# A helical minibinder against an HD family hydrolase

The starting design is a 74-residue minibinder modelled against an HD family hydrolase from Enterobacterales. Its first helix lies on a patch of target leucines, its third runs along a target helix, and the end of its second helix and the following loop face more polar ground.

Target sequence: MSWISTYTGRHFNYAEPSLDDICIGDIAHALSQINRFCGHTLWPYSVAQHSIGASYIVPPEFAFEALMHDAHEAYVSNMMSPLKHMLPDYKQVEANVEVMVRLHYGLPLRMSAEVKHADLVMLATEKEALLHPNSGNWPILDGIEPSTQIIVPMSAADAEREFMNRFNELSPH

Starting design: MIKMVKEVIEFSKDVIKQLDAGGIKYMKKFLKENMNMDYIGEESDDDEKDTKELKKFFKNQIKFLKRVLKKLQQ

The predicted pose of the binder on its target:
């Protein structure tokens, strides 16, 4: 079986997704309940909260792309890079779903350098604020300064609401 | 939408063509810098293996997108 039921009752088929089955309500809801870092943060920290933060640290013309850069994780969850490296079939499905989500929202196929940098800035900020000090040095963060943004706990309900508010503010229509 | 799906298919075909021409190092750099694929081949020095794996990845994506295209054309 290649499909799941979504929060709004749509059927999302990983093998043959319909663009019509992609829904912002499902995305906001799911991302608010999916935690980053496999849940090993000091307190729950959702993909939705991460996405909102990323949207605020890019130039305004990149904010919608930044908000939506992990939207596909609403369908495939959040998986840490070391585990992805071991799972090529997952990486294939994730990439296919990401393309579909990007097509649905009119996002560029090629991620903007500004969004890519913001994602690294958010990662550095999150590592400092949310992970055990014994996390060590991460080479991908060499030369990356954390944001001055203060990460505070956000409930799933608050994260869902604020993600939707940001989406409505930034969506091209 | 049909046009954009076709464009992604053509992009994927172009990547495979570049890989067939021995462009694995260029393609790793390009994909890292322009796509959400930072982890592709970063830990490997085996160009032949990495070429095979990247070609498989994009061939599977083309197959997937052709199914999407067929459904859109119904």
């Amino acid at each position: 079986m290649s499909w799941i039921s979504t929060y709004t009752g749509r059927h999302f088929n990983y093998a043959e997704p319909s663009l019509d089955d992609i829904c912002i309500g499902d995305i906001a809801h799911a991302l608010s309940q999916i935690n980053r870092f496999c849940g090993h943060t000091l307190w729950p920290y959702s993909v939705a909260q991460h996405s909102i933060g990323a949207s605020y640290i890019v130039p305004p013309e990149f904010a919608f792309e930044a908000l939506m850069h992990d939207a596909h994780e609403a369908y495939v969850s959040n998986m840490m890079s070391p585990l992805k490296h071991m799972l090529p079939d997952y990486k294939q499905v994730e990439a296919n779903v990401e393309v579909m989500v990007r097509l649905h929202y009119g996002l560029p196929l090629r991620m903007s350098a500004e969004v890519k940098h913001a994602d690294l800035v958010m990662l550095a900020t999150e590592k400092e604020a949310l992970l055990h000090p014994n996390s060590g040095n991460w080479p991908i963060l060499d030369g990356i300064e954390p944001s001055t943004q203060i990460i505070v706990p956000m409930s799933a309900a608050d994260a869902e609401r604020e993600f939707m508010n940001r989406f409505n503010e930034l969506s091209p229509h | 939408m049909i046009k954009m799906v076709k464009e992604v298919i053509e992009f994927s075909k172009d990547v495979i063509k570049q890989l067939d021409a021995g462009g694995i190092k260029y393609m790793k750099k390009f994909l890292k810098e322009n796509m959400n694929m930072d982890y592709i081949g970063e830990e490997s020095d085996d160009d032949e293996k990495d070429t095979k794996e990247l070609k498989k990845f994009f061939k599977n994506q083309i197959k997937f997108l052709k199914r999407v295209l067929k459904k859109l054309q119904q």

Every structure and every change in binding described here is computed, and none is measured. Mutations always refer to the binder, and each is made on the best design so far.

## The loop and the first helix

The first design carries p.Asp38Ile, at a loop position with no consistent target contact. Once scored, its predicted verdict is neutral. Ile38 rests against target Ile140, while binder Arg67 gains a salt bridge to target Glu16 and binder Asn36 leaves target Met111. These changes seem to add up to little, and the starting design stays.

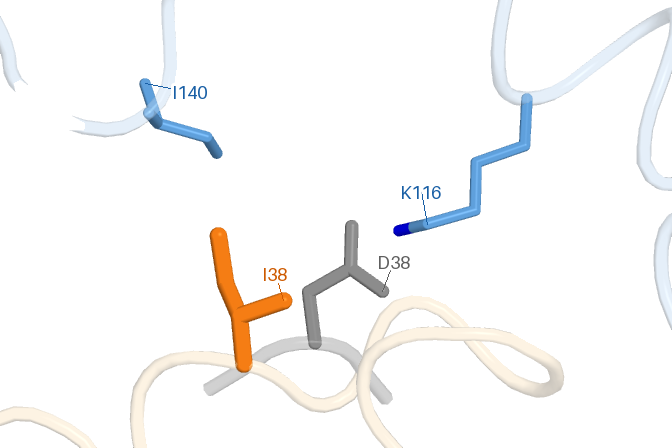
The p.Asp38Ile site with target Lys116 and Ile140, showing the old side chain in gray, the new one in orange and target residues in blue. Only one of the repeated predictions is pictured each time, with dashes for its possible hydrogen bonds; some don't hold up in repeat predictions, and the text doesn't count them.

In the first helix, p.Val8Glu replaces a valine that touches target Leu109. Following this mutation, the target is predicted to be bound far better than by the starting design. Glu8 keeps the leucine contact, lies along target Arg110 and forms a salt bridge with it. Probably its methylenes stand in for the valine while its carboxylate pairs with the neighbouring positive charge. The third helix adjusts too: binder Gln61 replaces Phe57 as hydrogen-bond partner of target Gln92, and binder Phe64 reaches target Val99. This becomes the best design so far.

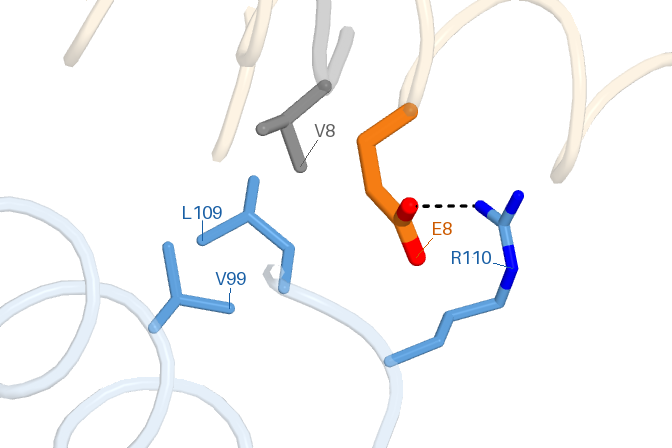
The p.Val8Glu site with target Val99, Leu109 and Arg110.

## The third helix and the amino terminus

The mutation p.Arg67His alters a third-helix arginine that now forms a salt bridge with target Glu16. If it is made, the binder is expected to bind the target about equally well. His67 hydrogen-bonds to the same glutamate, which suggests that a polar partner suffices there without a full charge. Arg67 is retained.

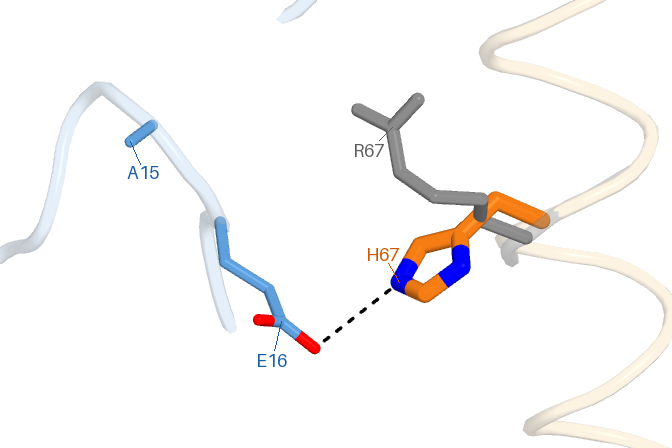
The p.Arg67His site with target Ala15 and Glu16.

At the amino terminus, p.Met1Arg replaces a methionine lying against target Leu19 and Leu103. In terms of predicted binding, this is neither a gain nor a loss. Arg1 touches both leucines and adds hydrogen bonds to the backbone of target Leu103 and His104. At a chain end, such bonds may barely repay the cost of ordering a long side chain. Met1 stays.

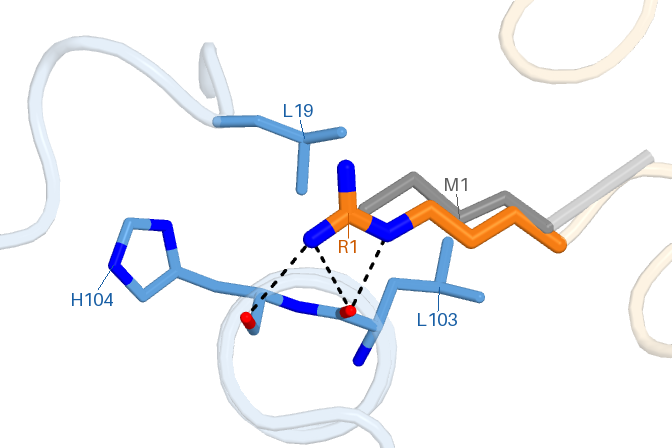
The p.Met1Arg site with target Leu19, Leu103 and His104.

The pair p.Asn60Tyr/p.Phe64Val changes the face of the third helix, where binder Asn60 touches target Gln92 and binder Phe64 sits among target Pro17, Asn96, Val99 and Met100. The computed verdict is a large loss. Tyr60 contacts target Gln92 and Asn96, but Val64 only grazes Asn96, and contacts elsewhere go, including the hydrogen bond from binder Gln61. Removing the ring from its largely hydrophobic seat is the likely cause, although this design cannot separate the mutations. Neither is kept.

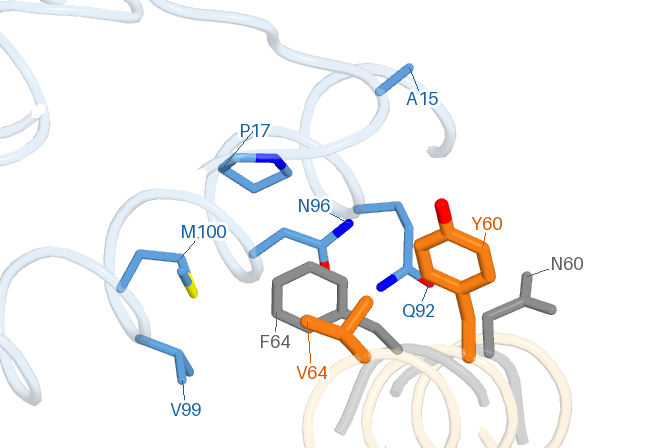
The p.Asn60Tyr/p.Phe64Val sites with target Pro17, Gln92, Asn96, Val99 and Met100.

With p.Phe64His, the phenylalanine in that same seat is changed alone. Following this swap, the target is expected to be bound worse than by the best design so far. His64 still contacts target Pro17, Asn96 and Met100 and hydrogen-bonds to the Asn96 backbone, but it misses Val99. A hydrogen bond apparently does not compensate for a smaller, more polar ring, and Phe64 stays.

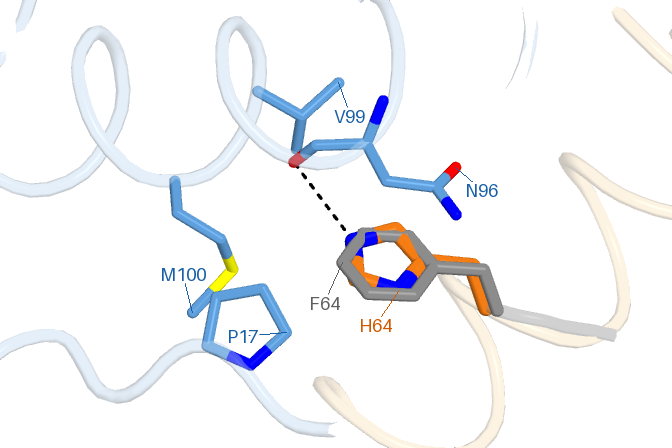
The p.Phe64His site with target Pro17, Asn96, Val99 and Met100.

## The leucine patch and the loop

Back in the first helix, p.Met4Val shortens a side chain spanning target Leu103 and Leu109. If this change is made, the binder is predicted to hold the target about as well. Val4 keeps only the Leu109 contact, so the reach to Leu103 seems dispensable from this position. The mutation is not carried forward.

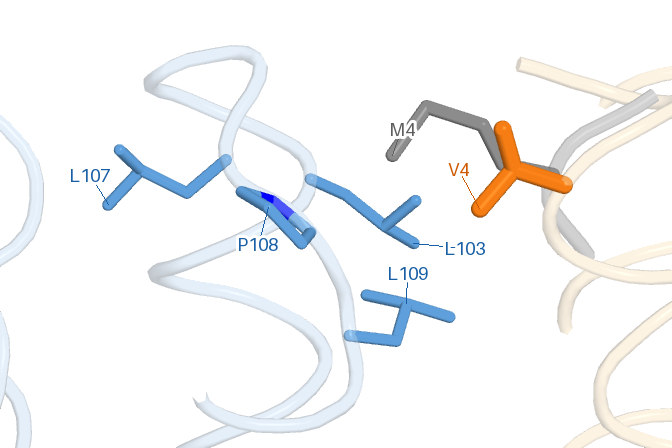
The p.Met4Val site with target Leu103, Leu107, Pro108 and Leu109.

The pair p.Asp38Trp/p.Tyr39Thr alters adjacent loop residues. In the best design so far, both hydrogen-bond through their backbones to target His85, and Asp38 forms a salt bridge with target Lys116. For modelled binding, the pair is neither a step forward nor a step back. Trp38 finds no lasting partner and Thr39 only brushes target His85, so the original contacts probably contribute little. The loop is left as it was.

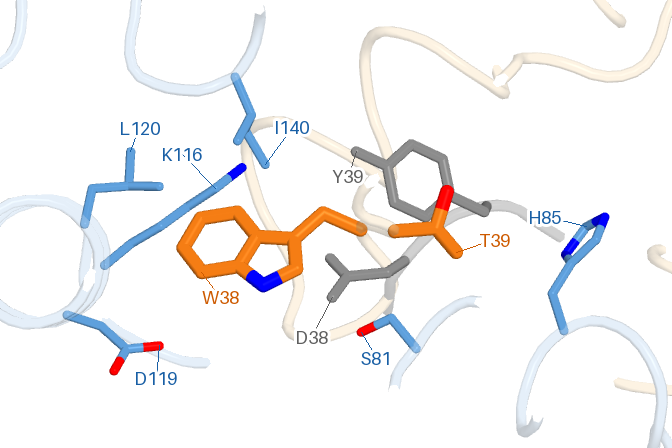
The p.Asp38Trp/p.Tyr39Thr sites with target Ser81, His85, Lys116, Asp119, Leu120 and Ile140.

Nearby, p.Asn36Ser trims a residue in only glancing contact with target Met111. Scoring gives a predicted verdict of neutral. Ser36 has no stable contact, and there seems to have been little to lose in this loop arrangement. The salt bridge from binder Asp38 to target Lys116 also disappears, as in several other neutral designs. Asn36 remains.

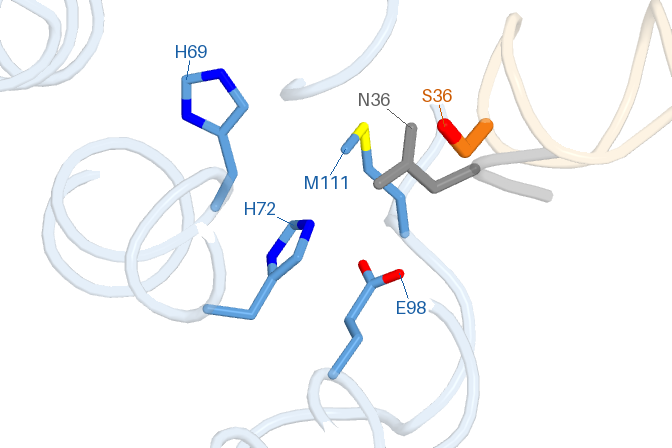
The p.Asn36Ser site with target His69, His72, Glu98 and Met111.

The design p.Met4Gln/p.Gly41Asp changes the methionine on target Leu103 and Leu109 together with a loop glycine that has no regular partner. Following these mutations, the target is predicted to be bound better than by the best design so far. Gln4 stays against target Leu109 and hydrogen-bonds to the backbone of target Leu107, while Asp41 just skims target His85. Binder Asp38 and Tyr39 also pick up target Ile140 and Ser81, respectively. The glutamine's bond, which neither a methionine nor a valine side chain can donate, is a plausible explanation, but the loop change could matter as well. Both mutations are carried forward.

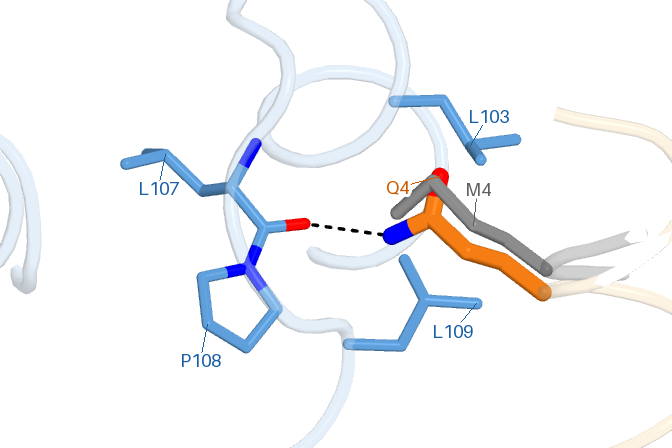
The p.Met4Gln site with target Leu103, Leu107, Pro108 and Leu109.

## Along the third helix

In p.Phe57Ser/p.Lys71His, the phenylalanine being replaced lies on target Gln92 and Ala95, and the lysine forms a salt bridge with target Glu16. If both mutations are made, the binder is expected to bind far worse. Ser57 hardly reaches target Gln92, and His71 makes no persistent contact. The helix presumably loses its hold at two widely spaced points, though the share of each is unknown. The pair is dropped.

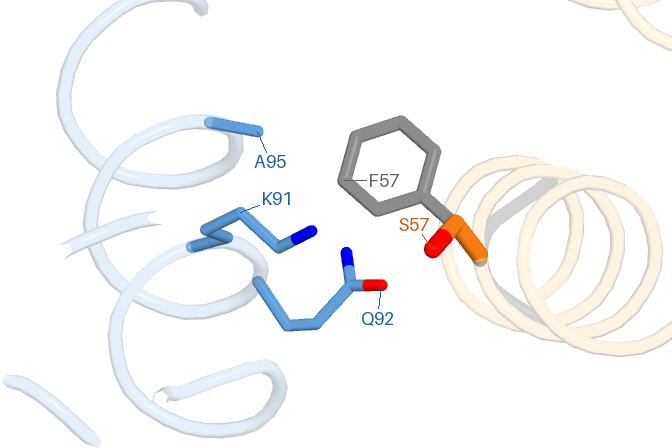
The p.Phe57Ser site with target Lys91, Gln92 and Ala95.

Between those positions, p.Gln61Tyr replaces the glutamine that hydrogen-bonds to target Gln92. In terms of predicted binding, it is level with the best design so far. Tyr61 leans on target Ala95 instead, apparently trading a polar contact for a nonpolar one of similar worth. Gln61 stays.

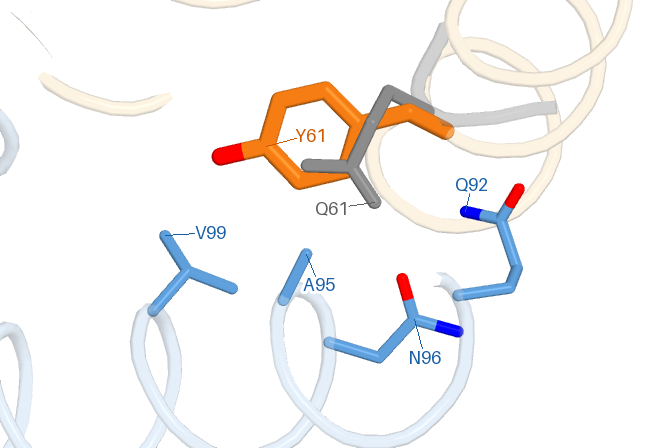
The p.Gln61Tyr site with target Gln92, Ala95, Asn96 and Val99.

## The exit of the second helix and the amino terminus

Just past the second helix, p.Met35Ala cuts back a side chain resting on target Arg110. The computed verdict is a gain. The Ala35 backbone hydrogen-bonds to target Lys116, and binder Asn36 now bonds to the backbone of target Leu109 and Met111. Some other loop contacts lapse, including that between binder Tyr39 and target His85. The smaller residue probably lets the start of the loop settle into a better hydrogen-bonding position. This becomes the best design so far.

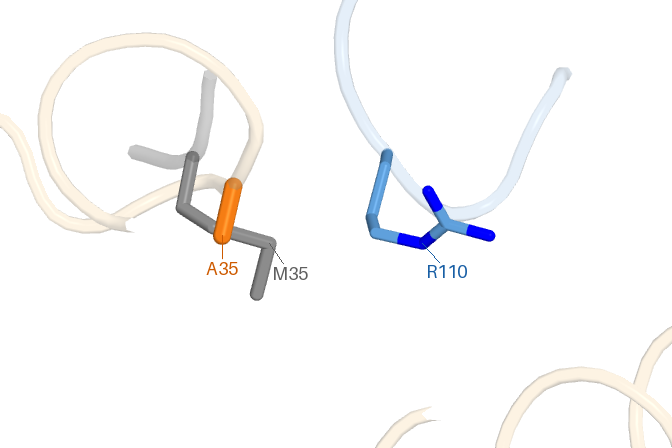
The p.Met35Ala site with target Arg110.

The pair p.Asn34Asp/p.Asp41Leu changes lightly engaged residues: binder Asn34 grazes target Arg110 and Lys116, and binder Asp41 grazes target His85. Following these mutations, the target is expected to be bound worse. Neither new residue holds a contact, and the loop's interactions shift. Binder Met37 and Ile40 find target Arg110 and Lys91, respectively, but binder Ala35 loses its bond to target Lys116 and binder Asn36 lets go of target Glu98. That disruption may explain the loss, and either mutation could be responsible. Neither is kept.

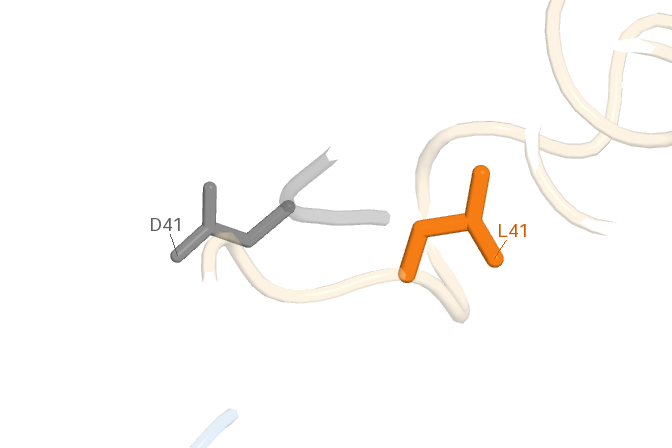
The p.Asp41Leu site, with the old binder laid onto the new pose and no target residue near enough to draw.

The mutation p.Met1Lys returns to the methionine on target Leu19 and Leu103. If it is made, the binder is predicted to bind about equally well. Lys1 keeps both contacts and hydrogen-bonds to the backbone of target Leu103. As with arginine, a long aliphatic stem seems to substitute for methionine, with no clear benefit from the charged tip. Met1 is retained.

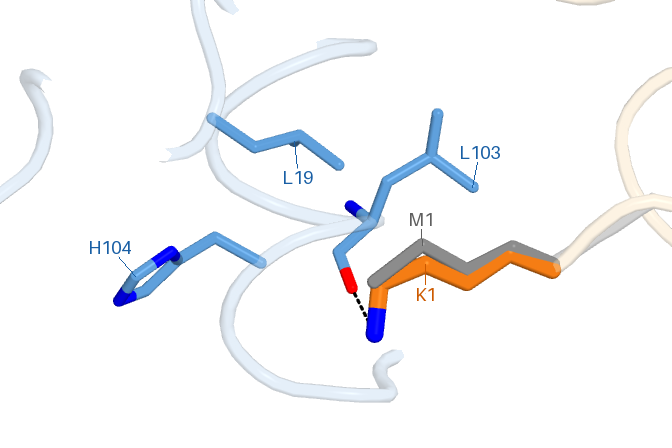
The p.Met1Lys site with target Leu19, Leu103 and His104.

## The interface as a whole

The best design overall carries p.Met4Gln/p.Val8Glu/p.Met35Ala/p.Gly41Asp. It is predicted to bind far better than the start, and its interface is modelled with confidence.

Final design: MIKQVKEEIEFSKDVIKQLDAGGIKYMKKFLKENANMDYIDEESDDDEKDTKELKKFFKNQIKFLKRVLKKLQQ

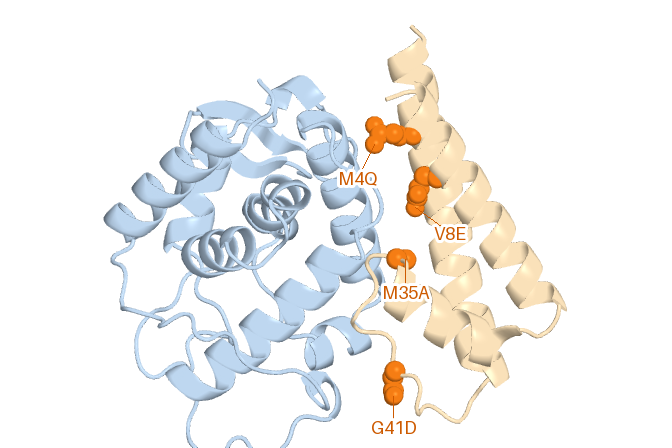
The whole final complex, with the target in pale blue, the binder in pale orange and side chains that differ from the start as orange spheres.

On the binder's first helix, the predictions favor glutamate at position 8, where it can both cover target Leu109 and pair with target Arg110. Binder Met1 and Val5 cover target Leu103, and position 1 accepts other long side chains. Glutamine at position 4, bonding to the target backbone, is favored together with aspartate at position 41.

On the third helix, they favor a large hydrophobic ring at position 64, against target Pro17, Val99 and Met100. They also favor keeping binder Phe57 on target Gln92 and Ala95 and binder Lys71 beside target Glu16, though these were only changed together. Positions 61 and 67 are more forgiving.

In the loop, they favor a small residue at position 35, with its backbone and binder Asn36 hydrogen-bonded to the target, while hydrophobic bulk at position 38 brings no evident benefit. The changes to avoid, by these predictions, are a smaller or more polar residue at position 64, the joint removal of Phe57 and Lys71, and loop mutations that break the hydrogen bonds to target Glu98 and Lys116.